# Redesigning a minibinder against a Bacillota histone deacetylase

Target, a histone deacetylase from Bacillota (possibly a single domain of it): MEECVWYASYGSNLLKERFLCYITGGRPEGSLDTEPGCRDNSLPKDDRQILISHPLYFAKEAARWGDGGVAFIGGQSNNDQTLGRMYLITKDQFIDVVSQENRNIEVSLDLENVKSKRNHLFEESWYGNVVYLGDEEGYPIFTFTANWDEEVIDYKSPSKEYLGTIIRGLLQTYKMDEETLVNYLINKKGIDINYNQENLRELIQQCELSGRINNE

Starting binder, 89 residues: MESVRILQWKVKRVFFRMDYAFEDEVEDNKEEYAENDAILELLDEFKDDFLAYVRDFVKENGLSKEVYEELKEYAYDEFDFLREIVLNR

In silico complex, binder last:
Amino acid sequence: MEECVWYASYGSNLLKERFLCYITGGRPEGSLDTEPGCRDNSLPKDDRQILISHPLYFAKEAARWGDGGVAFIGGQSNNDQTLGRMYLITKDQFIDVVSQENRNIEVSLDLENVKSKRNHLFEESWYGNVVYLGDEEGYPIFTFTANWDEEVIDYKSPSKEYLGTIIRGLLQTYKMDEETLVNYLINKKGIDINYNQENLRELIQQCELSGRINNE
Amino acid sequence: MESVRILQWKVKRVFFRMDYAFEDEVEDNKEEYAENDAILELLDEFKDDFLAYVRDFVKENGLSKEVYEELKEYAYDEFDFLREIVLNR
């Protein structure tokens, strides 16, 4: 018996081909880093939309060769709706994805304990807090986010490359028009530091054009 | 005995941990590493250390010459990419 979980992404792993590098290894599109992948490199068994009742914000500055904020959700649920994509993968794959997002440290998680706590801080790193979001089709849904409270962090706009990856993932996952996507993004904390409706439209149009060219 | 693929996966994880340590050294000592030449020297040291690790790991696990060549090729590709990033800062 292979025990599975839903891994929910709200950031760059919305783009499936980027997420698959965390499974099979390689350099995710739009990333300066490579990933070793999972011990079990079998493809996800399913993927689908998820609405996450946690606020999405952008903070920190991607270190090394990237600039700009990266995506987090608040640790506590609220009435916000964050657009996500979740992948049905094994528990071991989820552990290895968490490891890759936490500098490839060895990770040991008791996912039943995470379910009971809802939030489980296992590491003082950017994504060291594993969050239980509920169940779907009898499988628990987990994600990971910041080790800190949103109130104590300074927001930071993401780079065009990073936000473009999120936009491409959202276009791949959801059937939404440009205006709806602009309205979704413009109100997220950190975005309005460097973006307005006009340059968001331009970025979305660039992402749509890029998708059509790749599909030809 | 673990499969060859799992052993290679373990080696790649070590690369990433050493890469992280390299990144931390640069970020924690920005004045020392203000110039690219200083960073490239550190990168060369990282490369030598990782290749030595690969050599020892292959011996310790009785891995074939073909696997050793694959891991070296992986290392060279990764270090060439890192070097380009440093040069294009």
């Amino acid at each position: 018996m292979e025990e599975c979980v839903w891994y929910a992404s709200y950031g760059s792993n919305l783009l499936k081909e980027r997420f698959l590098c965390y499974i099979t290894g390689g350099r995710p599109e739009g990333s300066l880093d490579t990933e070793p992948g999972c011990r079990d490199n079998s493809l996800p068994k399913d993927d689908r939309q998820i609405l996450i009742s946690h606020p999405l914000y952008f903070a920190k500055e991607a270190a090394r060769w990237g600039d700009g904020g990266v995506a987090f959700i608040g640790g506590q649920s609220n009435n916000d709706q964050t657009l996500g994509r979740m992948y049905l993968i094994t528990k071991d794959q989820f552990i290895d994805v968490v490891s890759q997002e936490n500098r490839n440290i060895e990770v040991s998680l008791d996912l039943e304990n995470v379910k009971s706590k809802r939030n489980h801080l296992f590491e003082e790193s950017w994504y060291g807090n594993v969050v239980y979001l509920g169940d779907e089709e009898g499988y628990p849904i987990f994600t990971f986010t910041a080790n800190w409270d949103e109130e104590v962090i300074d927001y930071k706009s993401p780079s065009k490359e990073y936000l473009g990856t999120i936009i491409r993932g959202l276009l791949q996952t959801y059937k939404m028009d440009e205006e709806t996507l602009v309205n979704y993004l413009i109100n997220k904390k950190g975005i309005d530091i460097n973006y307005n409706q006009e340059n968001l439209r331009e970025l979305i149009q660039q992402c749509e054009l890029s998708g059509r060219i790749n599909n030809e | 005995m673990e499969s060859v693929r799992i052993l290679q996966w373990k080696v790649k994880r070590v690369f990433f941990r050493m890469d992280y340590a390299f990144e931390d050294e640069v970020e924690d000592n920005k004045e020392e590493y203000a110039e690219n030449d200083a960073i490239l020297e550190l990168l060369d040291e990282f490369k030598d250390d990782f290749l030595a690790y690969v050599r020892d790991f292959v011996k310790e696990n009785g891995l074939s010459k073909e696997v050793y060549e694959e891991l070296k090729e992986y290392a060279y590709d990764e270090f060439d990419f890192l070097r380009e990033i440093v040069l294009n800062r």

The target site is mostly loops. One stretch runs from Arg27 to Asn41, another carries Arg64 and Trp65, and a third spans Arg103 to Glu106, with helical Asp96 and Ser99 nearby. The binder meets this surface with helices 1 and 3.

All structures here are models, so every effect on binding is computed rather than measured. Each round makes its changes to the running best, initially the starting binder, and is compared with it.

## Round 1: W9Q + R13N

This pair is predicted to weaken binding greatly. In binder helix 1, Trp9 lies against target Pro36, Cys38, Arg39 and Asp96 and hydrogen-bonds to the Gly37 backbone. Binder Arg13 reaches target Pro36, Ser99, Asn104, Ile105 and Glu106. The variant has no reliable docked position, so the effects of the two smaller side chains cannot be separated.

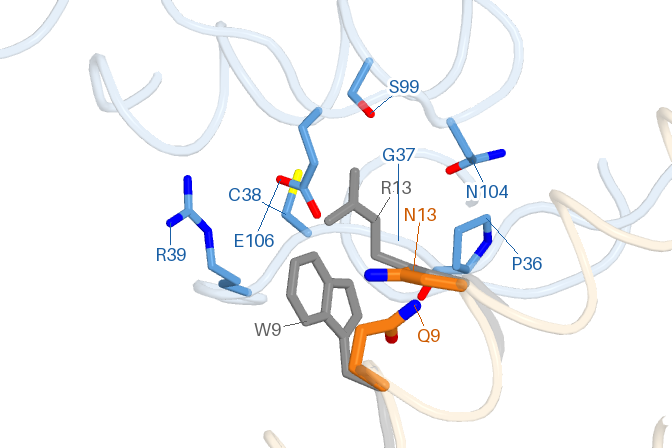
W9Q + R13N laid onto the earlier pose near target Pro36, Arg39 and Glu106, with old side chains gray, new ones orange and target residues blue. Throughout, dashed lines are the polar contacts of just the one model drawn; a bond that most other predictions lack is treated as absent in the text.

## Round 2: R5V + F16I + F81M

Computed binding goes down. Binder Val5 cannot make the hydrogen bond that Arg5 gives to the target Arg39 backbone. Ile16 keeps target Asn104 but trades Thr34 for Pro36. In helix 3, Phe81 rests on target Arg27 and Leu32, whereas Met81 only grazes Arg27 and Thr34. Any of these changes could contribute.

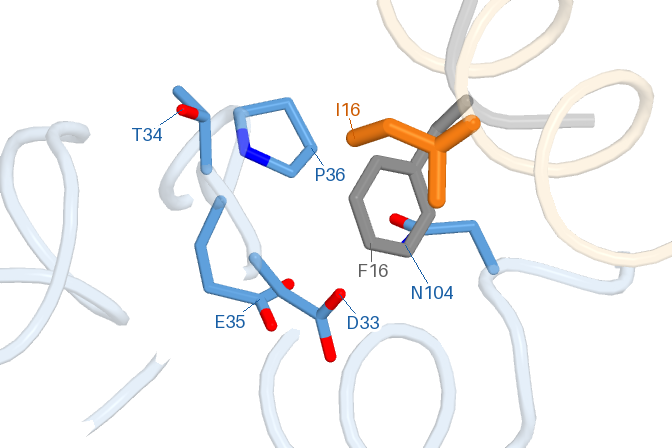
F16I beside target Thr34, Pro36 and Asn104.

## Round 3: I6L + R13A + I85V

The variant is a much poorer predicted binder. Binder Leu6 still lies on target Arg39, but Ala13 gives up arginine's hydrogen bonds and its salt bridge to target Glu106. Val85 loses the contact of Ile85 with target Trp65 and just brushes Leu32. Shortening positions 13 and 85 is the likelier cause.

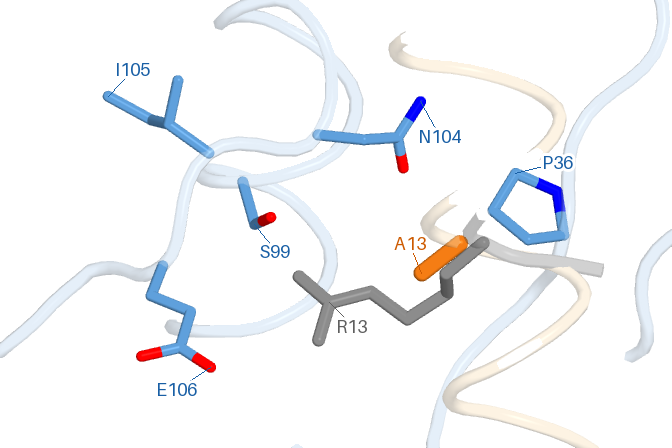
R13A with target Pro36, Ser99, Asn104 and Glu106.

## Round 4: Q8V + F16H

These changes are predicted to strengthen binding, and the variant becomes the running best. Binder position 8 has no lasting target contact in either form. His16 keeps phenylalanine's contacts with target Thr34 and Asn104, adds Pro36, and hydrogen-bonds to the side chain and backbone of Thr34. A ring with polar nitrogens seems well suited here, although Val8 could also contribute.

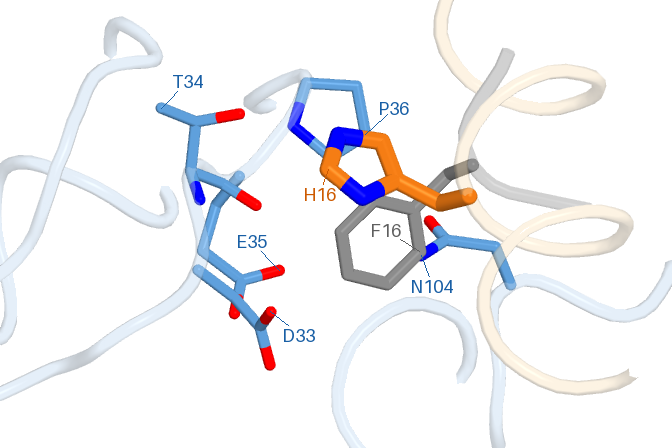
F16H among target Thr34, Pro36 and Asn104.

## Round 5: R17Q + I39L

Predicted binding stays about level, so the running best is unchanged. Like Arg17, binder Gln17 lies against target Asn104 and hydrogen-bonds to its backbone, which suggests that the charge is dispensable. In helix 2, Leu39 loses only a faint contact with target Trp65.

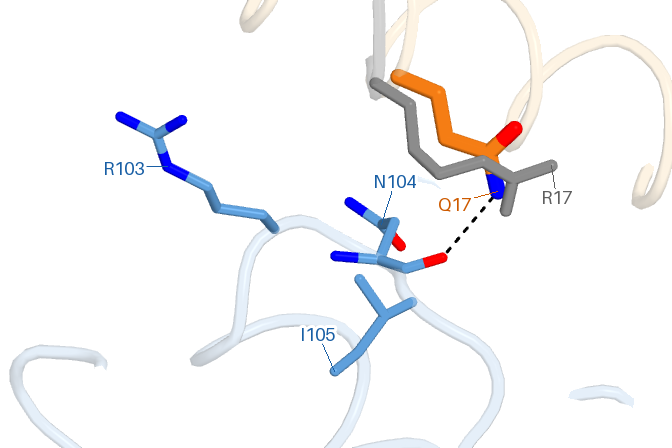
R17Q next to target Arg103, Asn104 and Ile105.

## Round 6: R13E + E78D + I85M

Computed binding falls sharply. Binder Glu13 rests on target Asn104 without any of arginine's polar bonds, and its negative charge may be unwelcome near target Glu106. Met85 touches target Leu32 in place of Arg64 and Trp65. Asp78 keeps a hydrogen bond to target Thr34 and gains a salt bridge to Arg27, apparently too little to compensate.

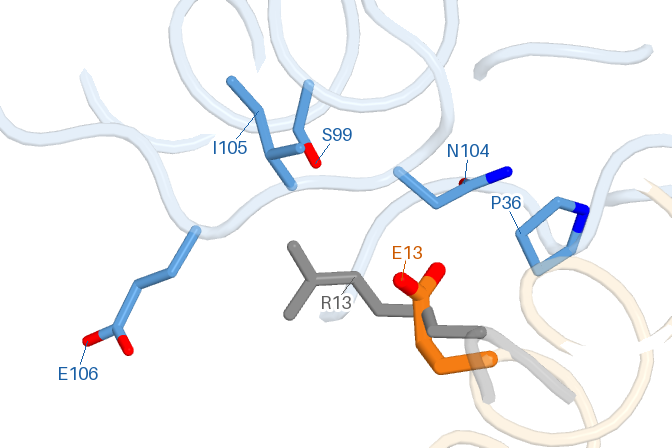
R13E with target Ser99, Asn104 and Glu106.

## Round 7: R13N + R17F + I39L

This combination is predicted to weaken binding greatly. Binder Asn13 touches target Pro36 and hydrogen-bonds to Asn104, but no longer reaches Ser99, Ile105 or Glu106. Phe17 lies on target Asn104 and cannot bond to its backbone. Since I39L appeared in round 5 without evident harm, the helix 1 changes are the main suspects.

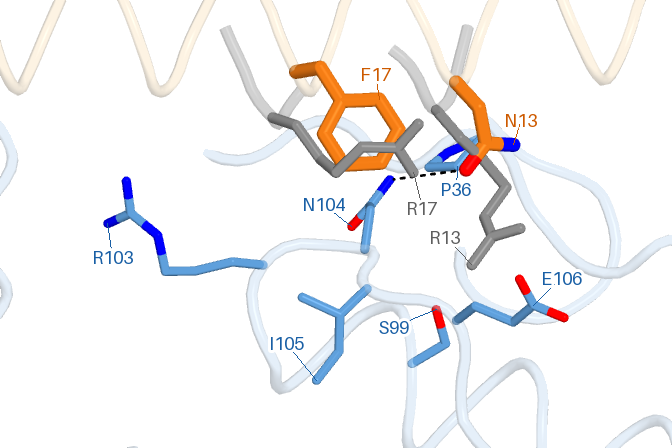
R13N + R17F around target Pro36, Asn104 and Glu106.

## Round 8: E23D + E78N

The result is a better predicted binder and the new running best. Binder Glu23 only skims target Ala63 and Arg64, while the shorter Asp23 forms a salt bridge with Arg64. Asn78 keeps its hold on target Thr34 and adds a hydrogen bond to Arg27, which also pairs with binder Asp77. Better engagement of these arginines plausibly outweighs the loss of binder Arg13's bond to the target Asn104 backbone.

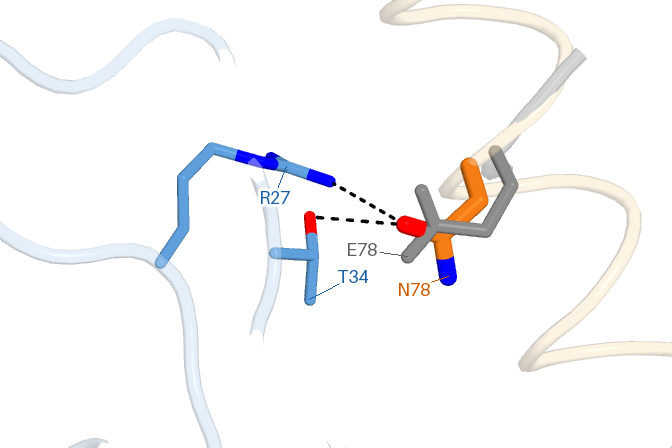
E78N facing target Arg27 and Thr34.

## Round 9: R17L + I85V

Computed binding goes down. Binder Leu17 touches target Asn104 but lacks a side-chain donor for its backbone. Ile85 spans target Leu32, Arg64 and Trp65, whereas Val85, one carbon smaller, scarcely reaches Leu32. Binder Arg13 also regains its bond to target Asn104 while losing Ile105 and Glu106, so the cost may be spread across both helices.

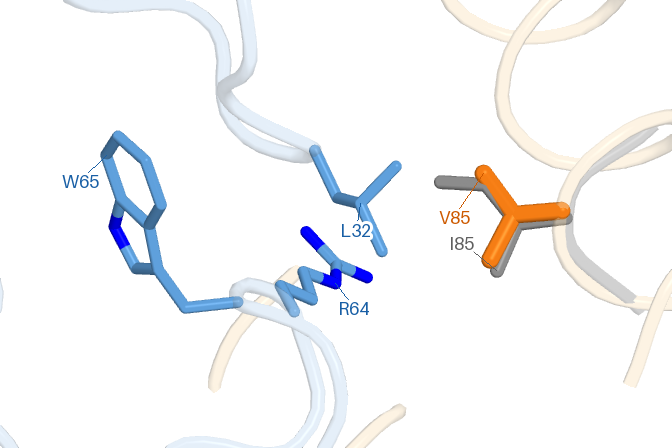
I85V near target Leu32, Arg64 and Trp65.

## Round 10: R13Q + Y20H + V86I

Computed binding goes up, and all three changes enter the running best. Binder Gln13 exchanges arginine's broad network for a hydrogen bond to target Asn104. His20 lies on target Arg103 as tyrosine did and also bonds to Asn104. Ile86 keeps valine's contact with target Trp65.

Focusing polar groups on Asn104 may explain the gain. Yet Asn13 bonded to that residue too in round 7, so the bond alone is no guarantee, and Gln13 may depend on the accompanying changes.

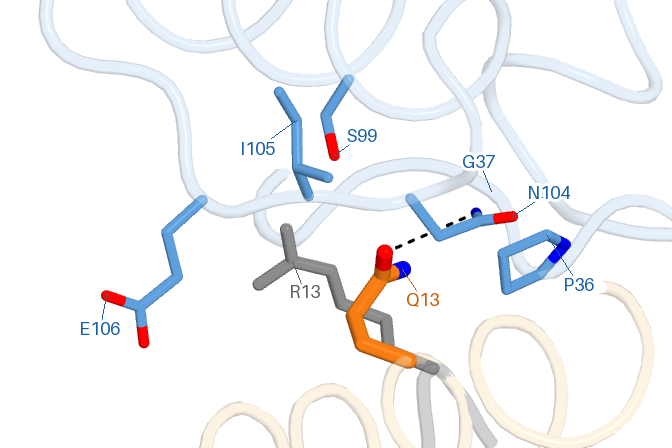
R13Q with target Ser99, Asn104 and Glu106.

## Round 11: W9H + R17T + F81Q

The variant is a far poorer predicted binder. It removes binder Trp9 from the target's Gly37 to Arg39 segment, Arg17 from target Asn104, and Phe81 from target Arg27 and Leu32. No dependable pose emerges, so the loss cannot be traced to one position.

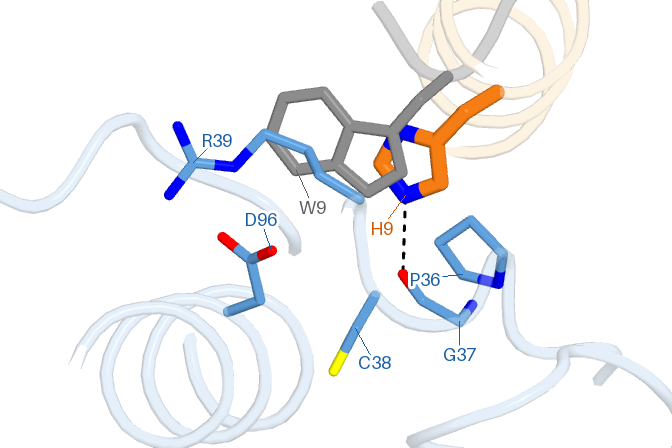
W9H beside target Gly37, Cys38 and Arg39.

## Round 12: I6V + E27D

Computed binding hardly moves, and the running best stands. Binder Ile6 has no lasting target contact at this stage, and Val6 only brushes target Arg39. Binder Asp27 loses glutamate's marginal contact with target Ala63. Both positions appear peripheral enough to accept conservative changes.

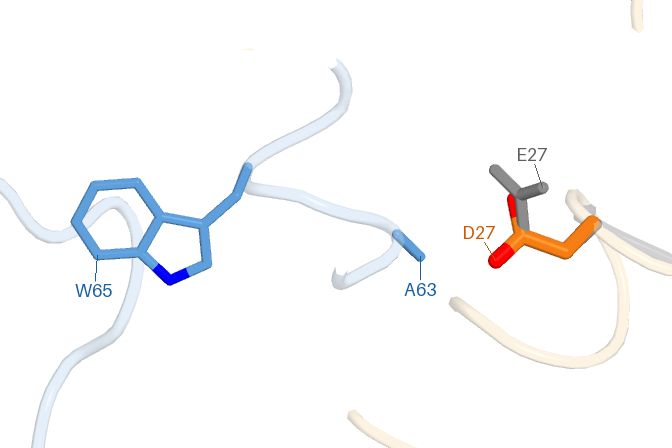
E27D near target Ala63 and Trp65.

## Round 13: R5Q + W9I

Predicted binding drops steeply. Binder Arg5 and Trp9 normally hydrogen-bond to the target backbone at Arg39 and Gly37, respectively. Isoleucine offers neither tryptophan's flat surface nor its ring NH, which may matter here, but the model yields no trustworthy complex in which to check.

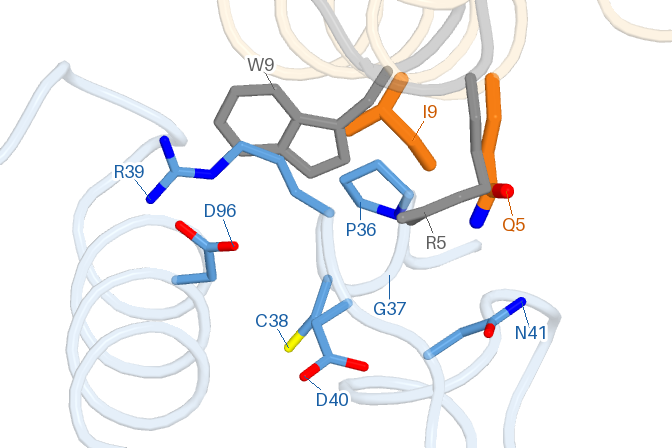
R5Q + W9I along the target loop from Pro36 to Asn41.

## Round 14: H20Y + F81V

These changes are predicted to weaken binding substantially. Binder Tyr20 keeps target Arg103 but loses the bond to Asn104, as does binder Gln13. Val81 touches target Leu32 without covering Arg27, and the salt bridge from binder Asp77 to that arginine disappears. Both the Asn104 bonds and the Phe81 ring may therefore be useful.

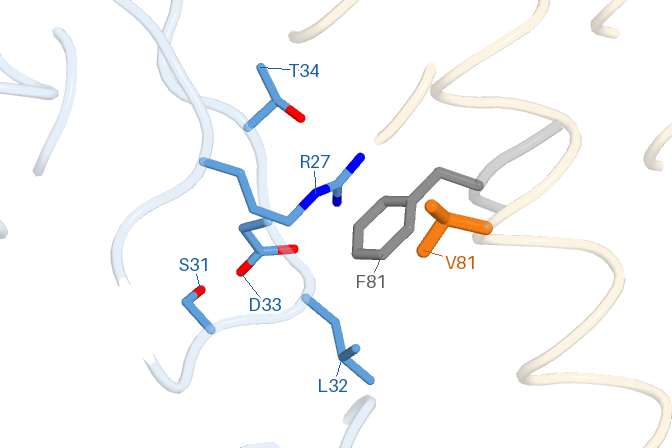
F81V near target Arg27 and Leu32.

## Round 15: F81H + L82D + I85L

The variant is a poorer predicted binder. Binder His81 lies on target Arg27 and hydrogen-bonds to it and to the Leu32 backbone. Asp82 gains a salt bridge to target Arg64, and Leu85 keeps Leu32 and Trp65. These contacts do not readily explain the decline, though binder Asp77 again loses target Arg27 and position 81 no longer packs against Leu32.

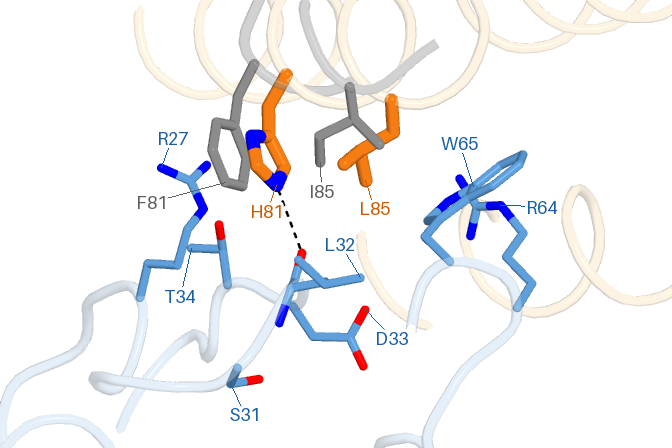
F81H + L82D + I85L is shown at positions 81 and 85, with target Arg27, Leu32, Arg64 and Trp65.

## Round 16: D19Q + F81D

Computed binding goes down markedly. Binder Gln19 replaces a salt bridge to target Arg64 with a hydrogen bond to Asp33. Asp81 pairs with target Arg27, but phenylalanine's packing is gone, along with binder Asp77's bridge to the same arginine. The new charge pair seems a poor exchange for the ring, although D19Q may share the cost.

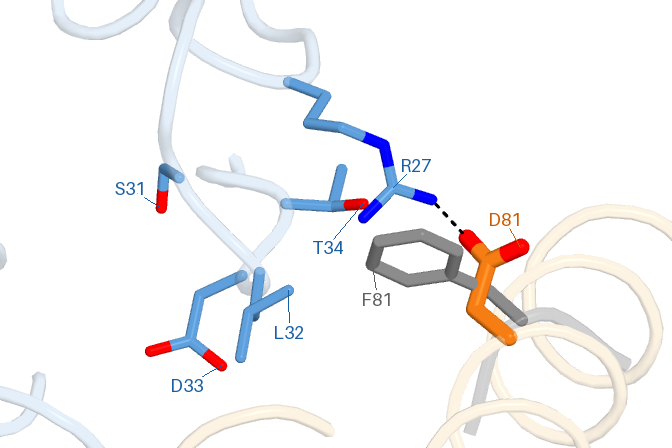
F81D with target Arg27 and Leu32.

## Round 17: I6D + W9R

This pair is predicted to weaken binding severely. Binder Ile6 has no steady target partner, while Trp9 again leaves its place on target Gly37, Cys38 and Arg39. Arginine there might be repelled by Arg39, but the complex is too uncertain to tell. The same uncertainty follows every Trp9 replacement tried, which points more generally to loss of the indole ring.

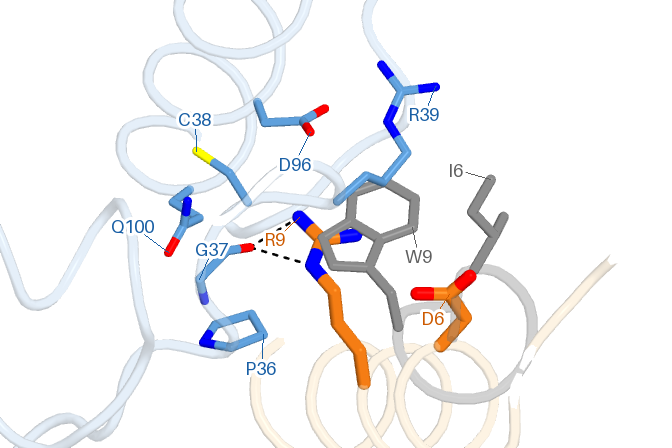
I6D + W9R near target Gly37, Arg39 and Asp96.

## Round 18: Q13R + A34P + F46L

Computed binding goes down. Binder Arg13 recovers its contacts with target Pro36, Ser99, Asn104, Ile105 and Glu106, while binder His20 loses its bond to Asn104. Binder Pro34, in a loop, and Leu46, in helix 2, make no lasting target contact but could disturb the fold. The decline therefore cannot be assigned to arginine alone.

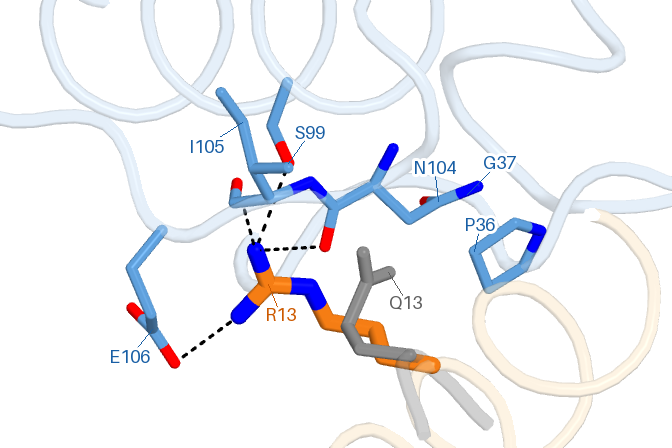
Q13R with target Pro36, Ser99, Asn104 and Glu106.

## The best design

The round 10 design is the best overall, carrying Q8V + R13Q + F16H + Y20H + E23D + E78N + V86I. It is a far better predicted binder than the starting sequence, and its interface is modelled with confidence.

Final binder: MESVRILVWKVKQVFHRMDHAFDDEVEDNKEEYAENDAILELLDEFKDDFLAYVRDFVKENGLSKEVYEELKEYAYDNFDFLREIILNR

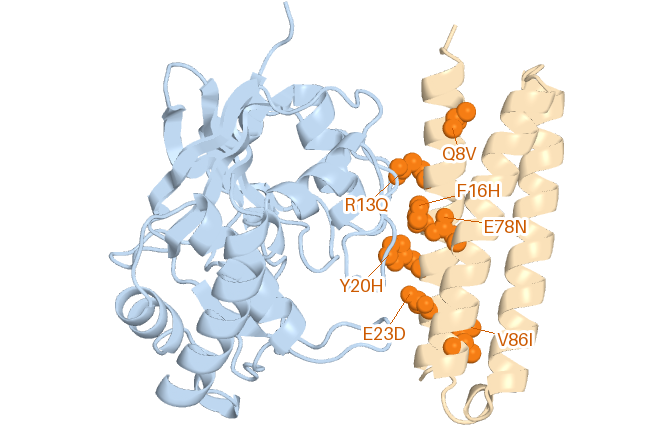
The whole final complex, with the target pale blue, the binder pale orange and side chains that differ from the start as orange spheres.

## What this target wants from a binder

Along binder helix 1, the predictions favor tryptophan at position 9 against the target's Gly37 to Arg39 segment, with Arg5 bonding to the same backbone. They also favor polar side chains around target Asn104: Gln13, His16, His20, and a long hydrogen-bond donor such as arginine or glutamine at 17. Binder Asp19 and Asp23 complement target Arg64, and Asp24 pairs with target Arg103.

On binder helix 3, the favored arrangement places Asp77 and Asn78 at target Arg27, with Asn78 also holding Thr34. Phe81 covers target Arg27 and Leu32. Binder Ile85 and Ile86, joined by Phe22 from helix 1, provide hydrophobic contact with target Trp65.

The predictions argue against replacing binder Trp9 or Phe81, shortening Ile85 to valine, placing alanine, asparagine or glutamate at 13, or putting a hydrophobic side chain at 17. Because every round combines changes, these preferences are inferences, best supported where the pattern recurs, as it does at positions 9 and 81.